User: The target is a bacterial MBG domain-containing protein, possibly just one domain of it: MQIEGHLGPYQFAGAPVQGTNEVQTLTIGGTPTGGTFKLAFDGHTSSAIAWSATNATLLANIQAALDAMPNVGANGIVAAAGTLTNGIGTITLTFGANLANLAVPTISVANNSLTGTAPTLAVAETTPGVAATMRGAGKGALLIDTTNAKLYINTGTGLDPTWTVVGTQT

The starting minibinder is: DLYLAVPVERKEDAFRVKRVVNELVEEYGLPSLDVVPSNQPGGKLAIVVMSKKDEEEQSEEYYKKVREELEEARKLIEEWKKSQ

The two are predicted to dock like this:
Amino acid sequence: MQIEGHLGPYQFAGAPVQGTNEVQTLTIGGTPTGGTFKLAFDGHTSSAIAWSATNATLLANIQAALDAMPNVGANGIVAAAGTLTNGIGTITLTFGANLANLAVPTISVANNSLTGTAPTLAVAETTPGVAATMRGAGKGALLIDTTNAKLYINTGTGLDPTWTVVGTQT
Amino acid sequence: DLYLAVPVERKEDAFRVKRVVNELVEEYGLPSLDVVPSNQPGGKLAIVVMSKKDEEEQSEEYYKKVREELEEARKLIEEWKKSQ
């Protein structure tokens, strides 16, 4: 089990983090009436995504196209309504599963073939993905936050650490 | 438990490195391994390969096999990095 002796102490400039999933926001603007669009992620382009004024249909179409991308996979990016009305507004794109706790490139819009009055598509990063601190450090491992002079112990596992402050440090 | 820590040069490369490592783990028939990003000391980022079974002690044969697999995985990853 202990190839590595992963009990530290490890030194970090700041408090340890559990990790954060990447979130990006797709914004659909103008007055679309139909048509299709494609999304691209790191050199892969999705199948055509049919626009719909029915939010649930639009989200399902986006989800199916993203799931089918080989560099994404099932639920690698989960589409959910933000402020979305009749297929216009914002859709959150949350990276999870195989893409959890990762910094990733921003999705780009490819081949906007929407119909209607000045339909627009844009994707922007909302929350940067961040890796959890020192995954691989065994239970009982020690970590020092050198900025705040705090000592932590991993009360979780190596895969899913829980960095707990040691003692009452007031 | 840590088998392999694959360094990642840029944050935006992490998901591609992770995917390649997953494919290697599956290709070599290494069941029940986790392949996850880890923020390492000094602001470094790595893709870590871990055993999912952390309650059982591993045999000498296990460690020998892990070393051999790490050698092979490292060669493939280095070749992949050159194609970047």

All structures and binding outcomes here are computed predictions, not measurements.

Does changing the binder's Glu55 to Lys make it a better or a worse binder?

Model: A worse binder, by prediction. Glu55 sits in a loop and only grazes the target's Met1. Lysine reverses its charge, and the variant cannot be placed reliably on the target. So faint a contact does not explain the loss.

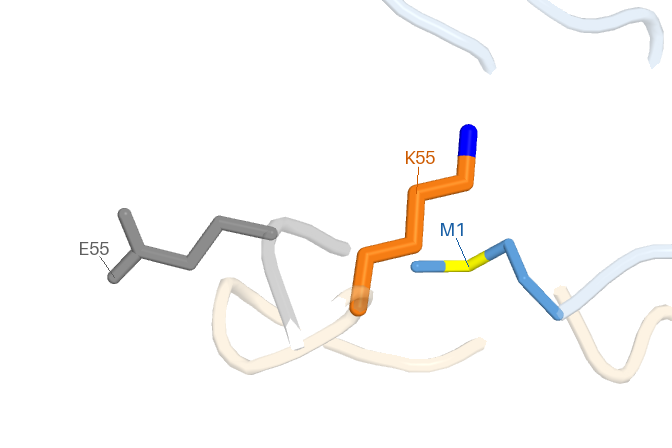
Glu55 to Lys, overlaid on the earlier pose, with the old side chain gray, the new one orange and the target's Met1 blue. Only one of the repeated predictions is pictured each time, with dashes for its possible hydrogen bonds; the discussion ignores those that don't recur across predictions.

User: Were the binder to carry Ala14 to Pro, how would it fare?

Model: Likely worse than the starting design. Ala14, in the first helix, lightly brushes the target's Leu102, and with proline the binding arrangement is uncertain. Proline lacks the backbone hydrogen that a helix needs for hydrogen bonding, so it may distort the segment that presents the binder's Phe15 to the target.

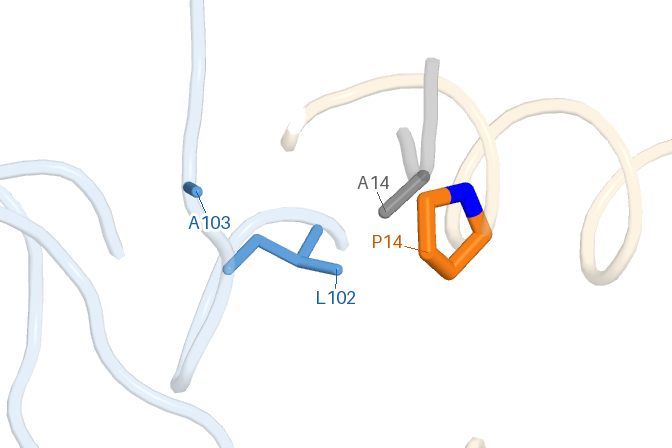
Ala14 to Pro, overlaid on the earlier pose, with the target's Leu102 and Ala103.

User: With Pro41 to Phe and Tyr63 to Met, is binding tightened or loosened?

Model: Greatly loosened, in the prediction. Pro41, in the second strand, rests against the target's Phe12 and Met134, while Tyr63, in the second helix, has no consistent target contact. The variant finds no convincing fit. Phenylalanine may be too bulky for proline's place, or losing tyrosine may disturb the fold; the two effects cannot be separated.

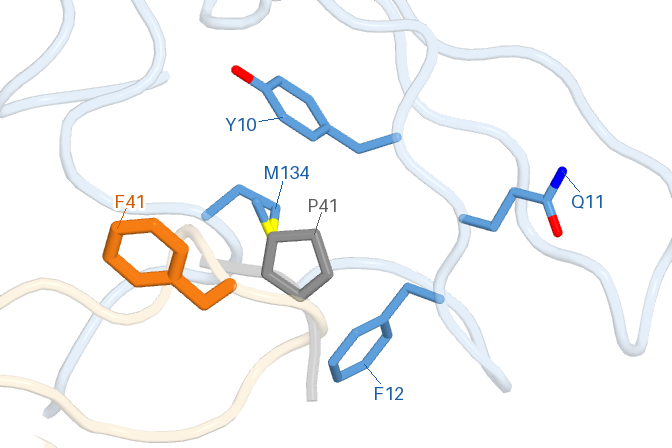
Pro41 to Phe, with the target's Tyr10, Gln11, Phe12 and Met134.

User: Characterise the binding outcome of Ser38 to Met.

Model: Predicted binding is severely impaired. Ser38, in the second strand, lies against the target's Arg135 and hydrogen-bonds to its backbone. No dependable complex emerges with methionine, which is longer and has no hydroxyl. This spot probably needs a small, polar side chain.

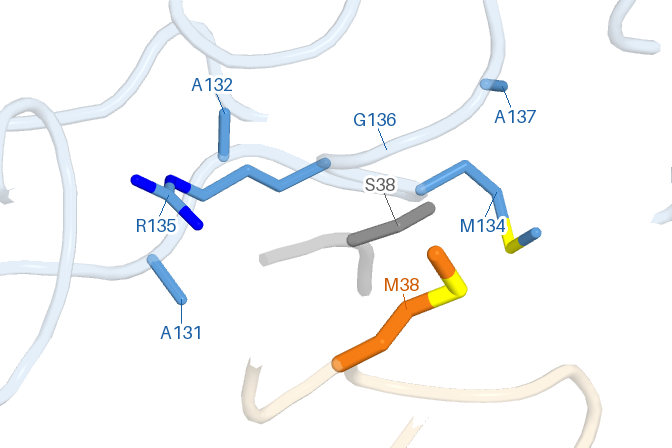
Ser38 to Met, with the target's Met134, Arg135 and Gly136.

User: Do Pro37 to Gly and Pro41 to Ile together make a better or a worse binder?

Model: A far worse binder is predicted. Pro37 nestles against the target's Asn101, Leu102 and Ala131, and Pro41 against its Phe12 and Met134. Without them, the binder's placement is unresolved. Both rings supply compact nonpolar surface and restrain the backbone, so the second strand may lose both fit and rigidity, though neither mutation can be blamed alone.

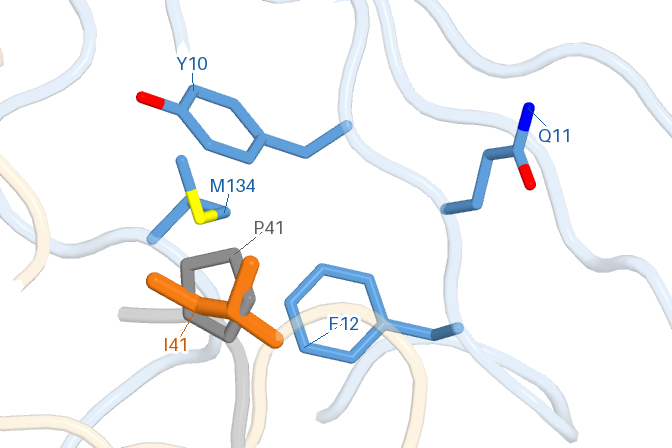
Pro41 to Ile, with the target's Tyr10, Gln11, Phe12 and Met134.

User: How would Met50 to Asp fare against the best design so far?

Model: Likely far worse. Met50, in the third strand, covers the target's Gly136, Gly158 and Leu159, and the variant has no reliable docking position. A flexible, nonpolar side chain suits that patch of glycines and leucine, whereas aspartate would probably fall short and bury an unpaired charge.

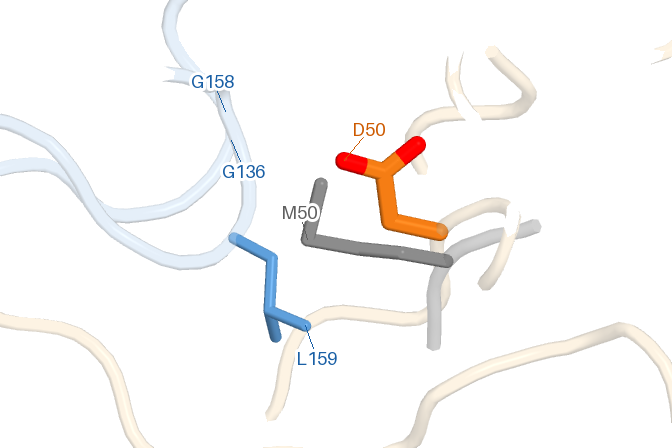
Met50 to Asp, overlaid on the earlier pose, with the target's Gly136, Gly158 and Leu159.

User: Does Pro31 to Thr tighten or loosen binding?

Model: It is predicted to loosen it. Pro31 makes no lasting contact with the target, yet threonine leaves the complex uncertain. The contacts offer no explanation; perhaps proline shapes the loop leading into the second strand.

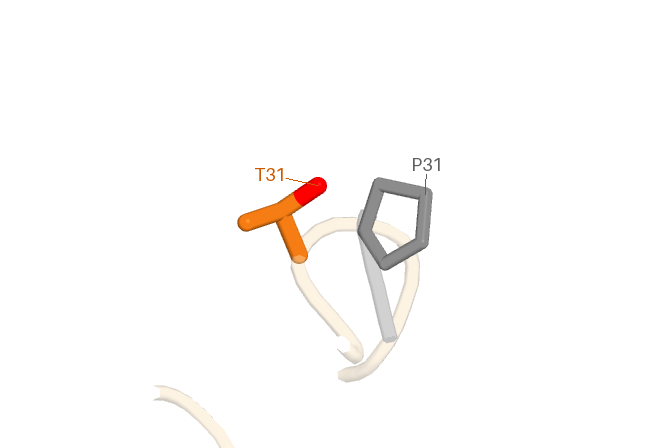
Pro31 to Thr, overlaid on the earlier pose, with no target residue close enough to draw.

User: What is the binding outcome of Pro37 to Arg?

Model: Heavily impaired binding, as modelled, so the starting design remains the best so far. Proline's fit against the target's Asn101, Leu102 and Ala131 gives way to no clear arrangement. This time Pro37 changes alone. Since the variant containing tiny glycine also fares badly, the ring's shape and stiffness may matter, beyond any crowding by arginine.

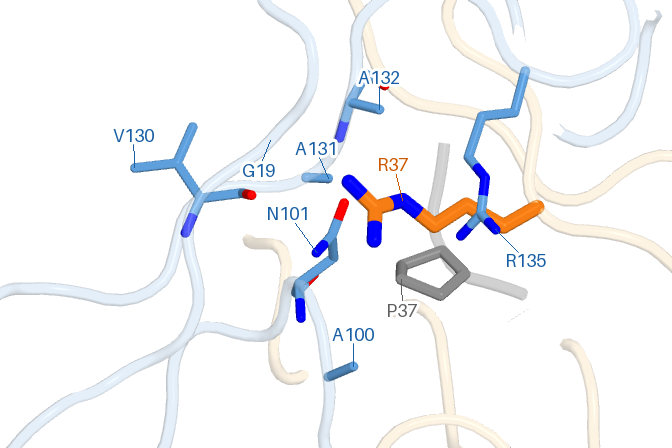
Pro37 to Arg, overlaid on the earlier pose, with target residues including Asn101, Ala131 and Arg135.

User: Is the binder better or worse with Asp34 to Glu?

Model: Better, by prediction, and this variant becomes the best design so far. Both side chains, on the second strand, lean on the target's Leu159. Glutamate keeps the charge and adds a methylene group, which may let it lie more comfortably along the leucine with its charged tip in water.

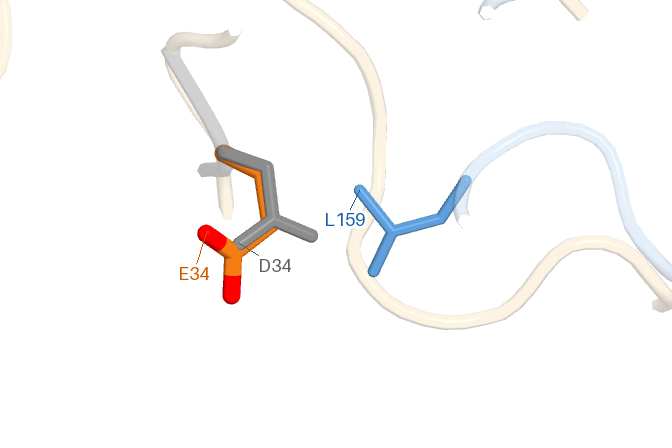
Asp34 to Glu, with the target's Leu159.

User: Were that design also to carry Asp1 to Gly, how would it fare?

Model: Likely better, so Gly1 is carried forward with Glu34. In the design being changed, Asp1, at the binder's amino terminus, only skims the target's His6, and glycine has no regular partner. Shedding a charge or freeing the chain end may help, but the contacts do not settle why.

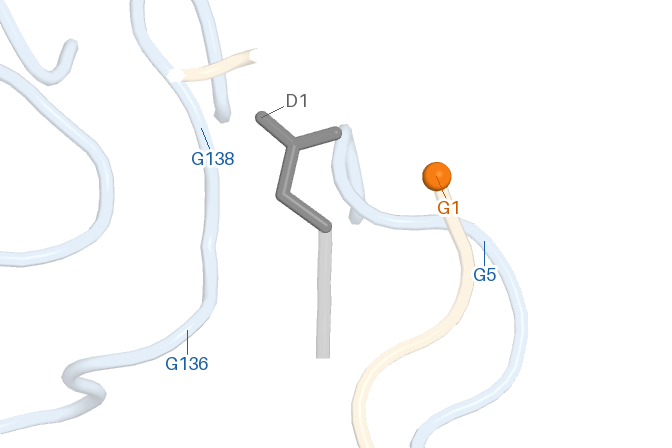
Asp1 to Gly, with the target's Gly5, Gly136 and Gly138.

User: With Glu26 to Lys and Arg67 to Gln, is binding tightened or loosened?

Model: Tightened, according to the prediction, and both mutations are kept. Position 26, in the first helix, has no stable target contact before or after. In the second helix, Arg67 has none either, while Gln67 just reaches the target's Ile3.

Elsewhere, the binder's Leu70 and Ile77 gain contacts with the target's Ile3 and Met1, respectively. The binder's Pro37 loses touch with the target's Ala131, and the binder's Asp54 gives up hydrogen bonds to the target backbone at Lys139 and Gly158. The new hydrophobic packing may outweigh those losses, but neither mutation can take sole credit.

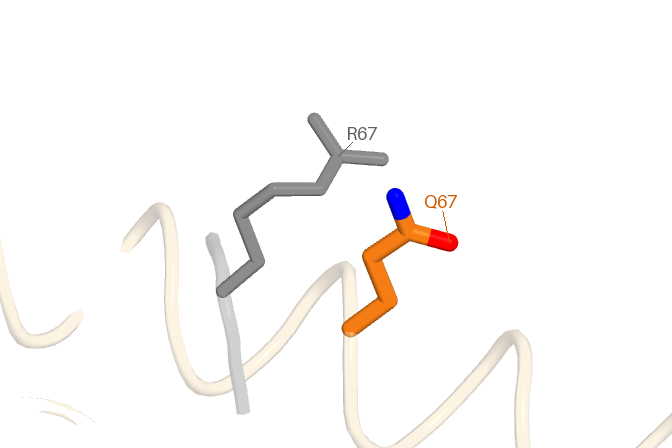
Arg67 to Gln, with the old binder overlaid on the new pose and no target residue close enough to draw.

User: Characterise the outcome of Ala5 to Tyr with Gln40 to Tyr.

Model: Computed binding is sharply impaired. Ala5, in the first strand, has a glancing contact with the target's Met1, and Gln40, in the second, lies against the target's Met134. The variant has no trustworthy placement. Either large ring could crowd the interface or the binder's own fold.

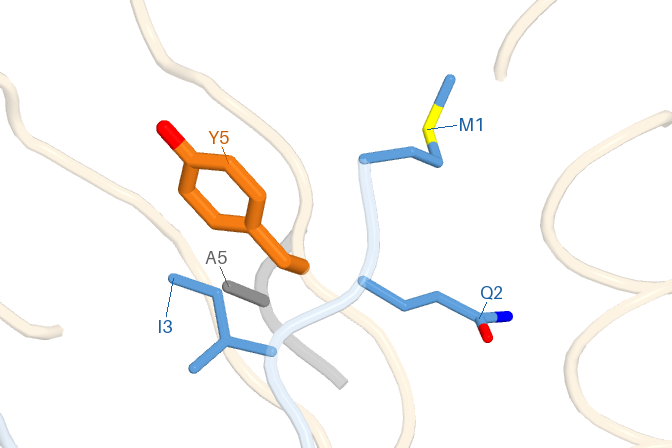
Ala5 to Tyr, with the target's Met1, Gln2 and Ile3.

User: Does Asn39 to Leu give a better or a worse binder?

Model: Neither; predicted binding stays comparable, and Asn39 is retained. Both residues form backbone-to-backbone hydrogen bonds from the second strand to the target's Ala132 and Met134. Those bonds need no particular side chain, which probably explains the tolerance. A salt bridge between the binder's Arg16 and the target's Asp42 disappears, with no evident net cost.

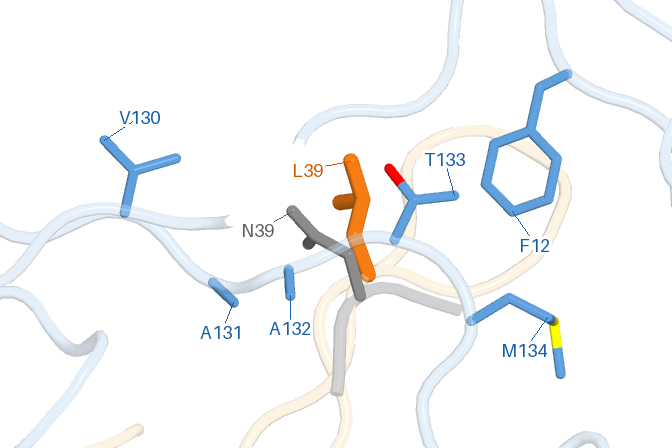
Asn39 to Leu, with target residues including Ala132, Thr133 and Met134.

User: How would Ile47 to Thr compare with the best design so far?

Model: It is expected to be far worse. Ile47, in the third strand, has no persistent target contact, yet with threonine no well-defined complex appears. The interface does not account for this. A smaller, polar residue may weaken the binder's internal packing.

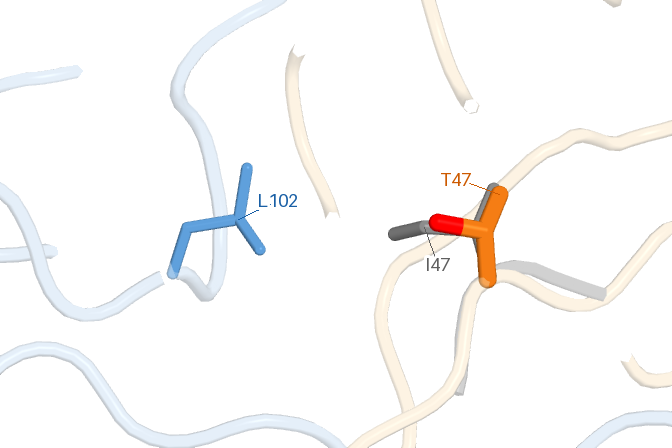
Ile47 to Thr, overlaid on the earlier pose, with the target's Leu102.

User: Is binding tightened or loosened by Lys52 to Phe?

Model: Much loosened, as modelled, so lysine stays. Lys52 sits in a loop at the fringe of the target's Leu159. Phenylalanine might seem a natural partner for leucine, but the variant cannot be positioned with confidence. That marginal contact explains little; the loop may need a flexible, water-friendly residue.

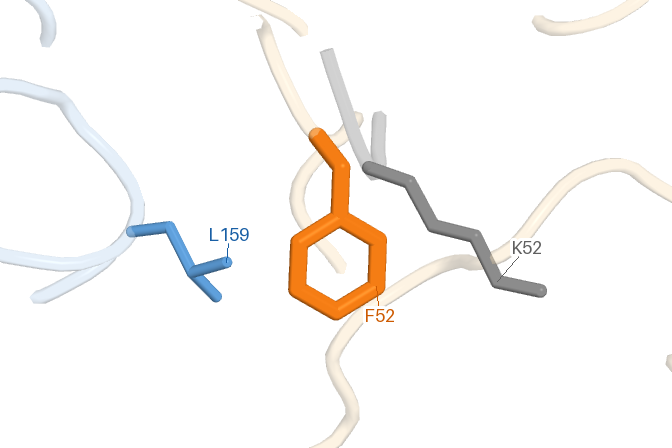
Lys52 to Phe, overlaid on the earlier pose, with the target's Leu159.

User: Which design is best overall?

Model: The one combining Asp1 to Gly, Glu26 to Lys, Asp34 to Glu and Arg67 to Gln. It is predicted to bind far better than the start, with a confidently modelled interface.

Its sequence is: GLYLAVPVERKEDAFRVKRVVNELVKEYGLPSLEVVPSNQPGGKLAIVVMSKKDEEEQSEEYYKKVQEELEEARKLIEEWKKSQ

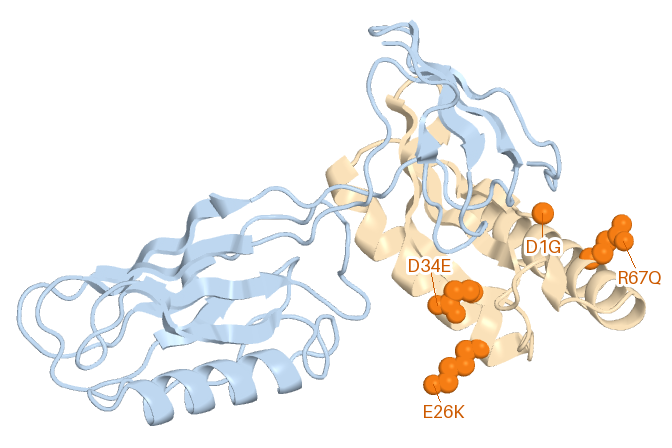
The final complex, with the target pale blue, the binder pale orange and the side chains that differ from the start as orange spheres.

User: What does this target want from a binder?

Model: The predictions favor a closely fitted second strand. That means glutamate over aspartate at 34 and a nonpolar Val36 against the target's Leu159, a rigid Pro37 against its Asn101 and Leu102, and a small, polar Ser38 bonding to its Arg135 backbone. Position 39 pairs through its backbone and accepts asparagine or leucine, while compact Pro41 meets the target's Tyr10, Phe12 and Met134.

Around that strand, they favor hydrophobic coverage: Phe15 on the target's Phe41, Leu99, Val104 and Pro105, Met50 on its Gly136, Gly158 and Leu159, and Leu2, Leu4, Val6, Leu70 and Ile77 around its Met1 and Ile3. The binder's Tyr3 and Lys18 add hydrogen bonds to the target backbone at Glu4 and Asn98.

They disfavor bulk at binder positions 37 and 38, a negative charge at 50 and proline at 14, and possibly larger residues at 5, 40 and 41, which change only in paired mutations. Little contact does not make a position free to change: replacing the binder's Pro31, Ile47, Lys52 or Glu55 also weakens predicted binding.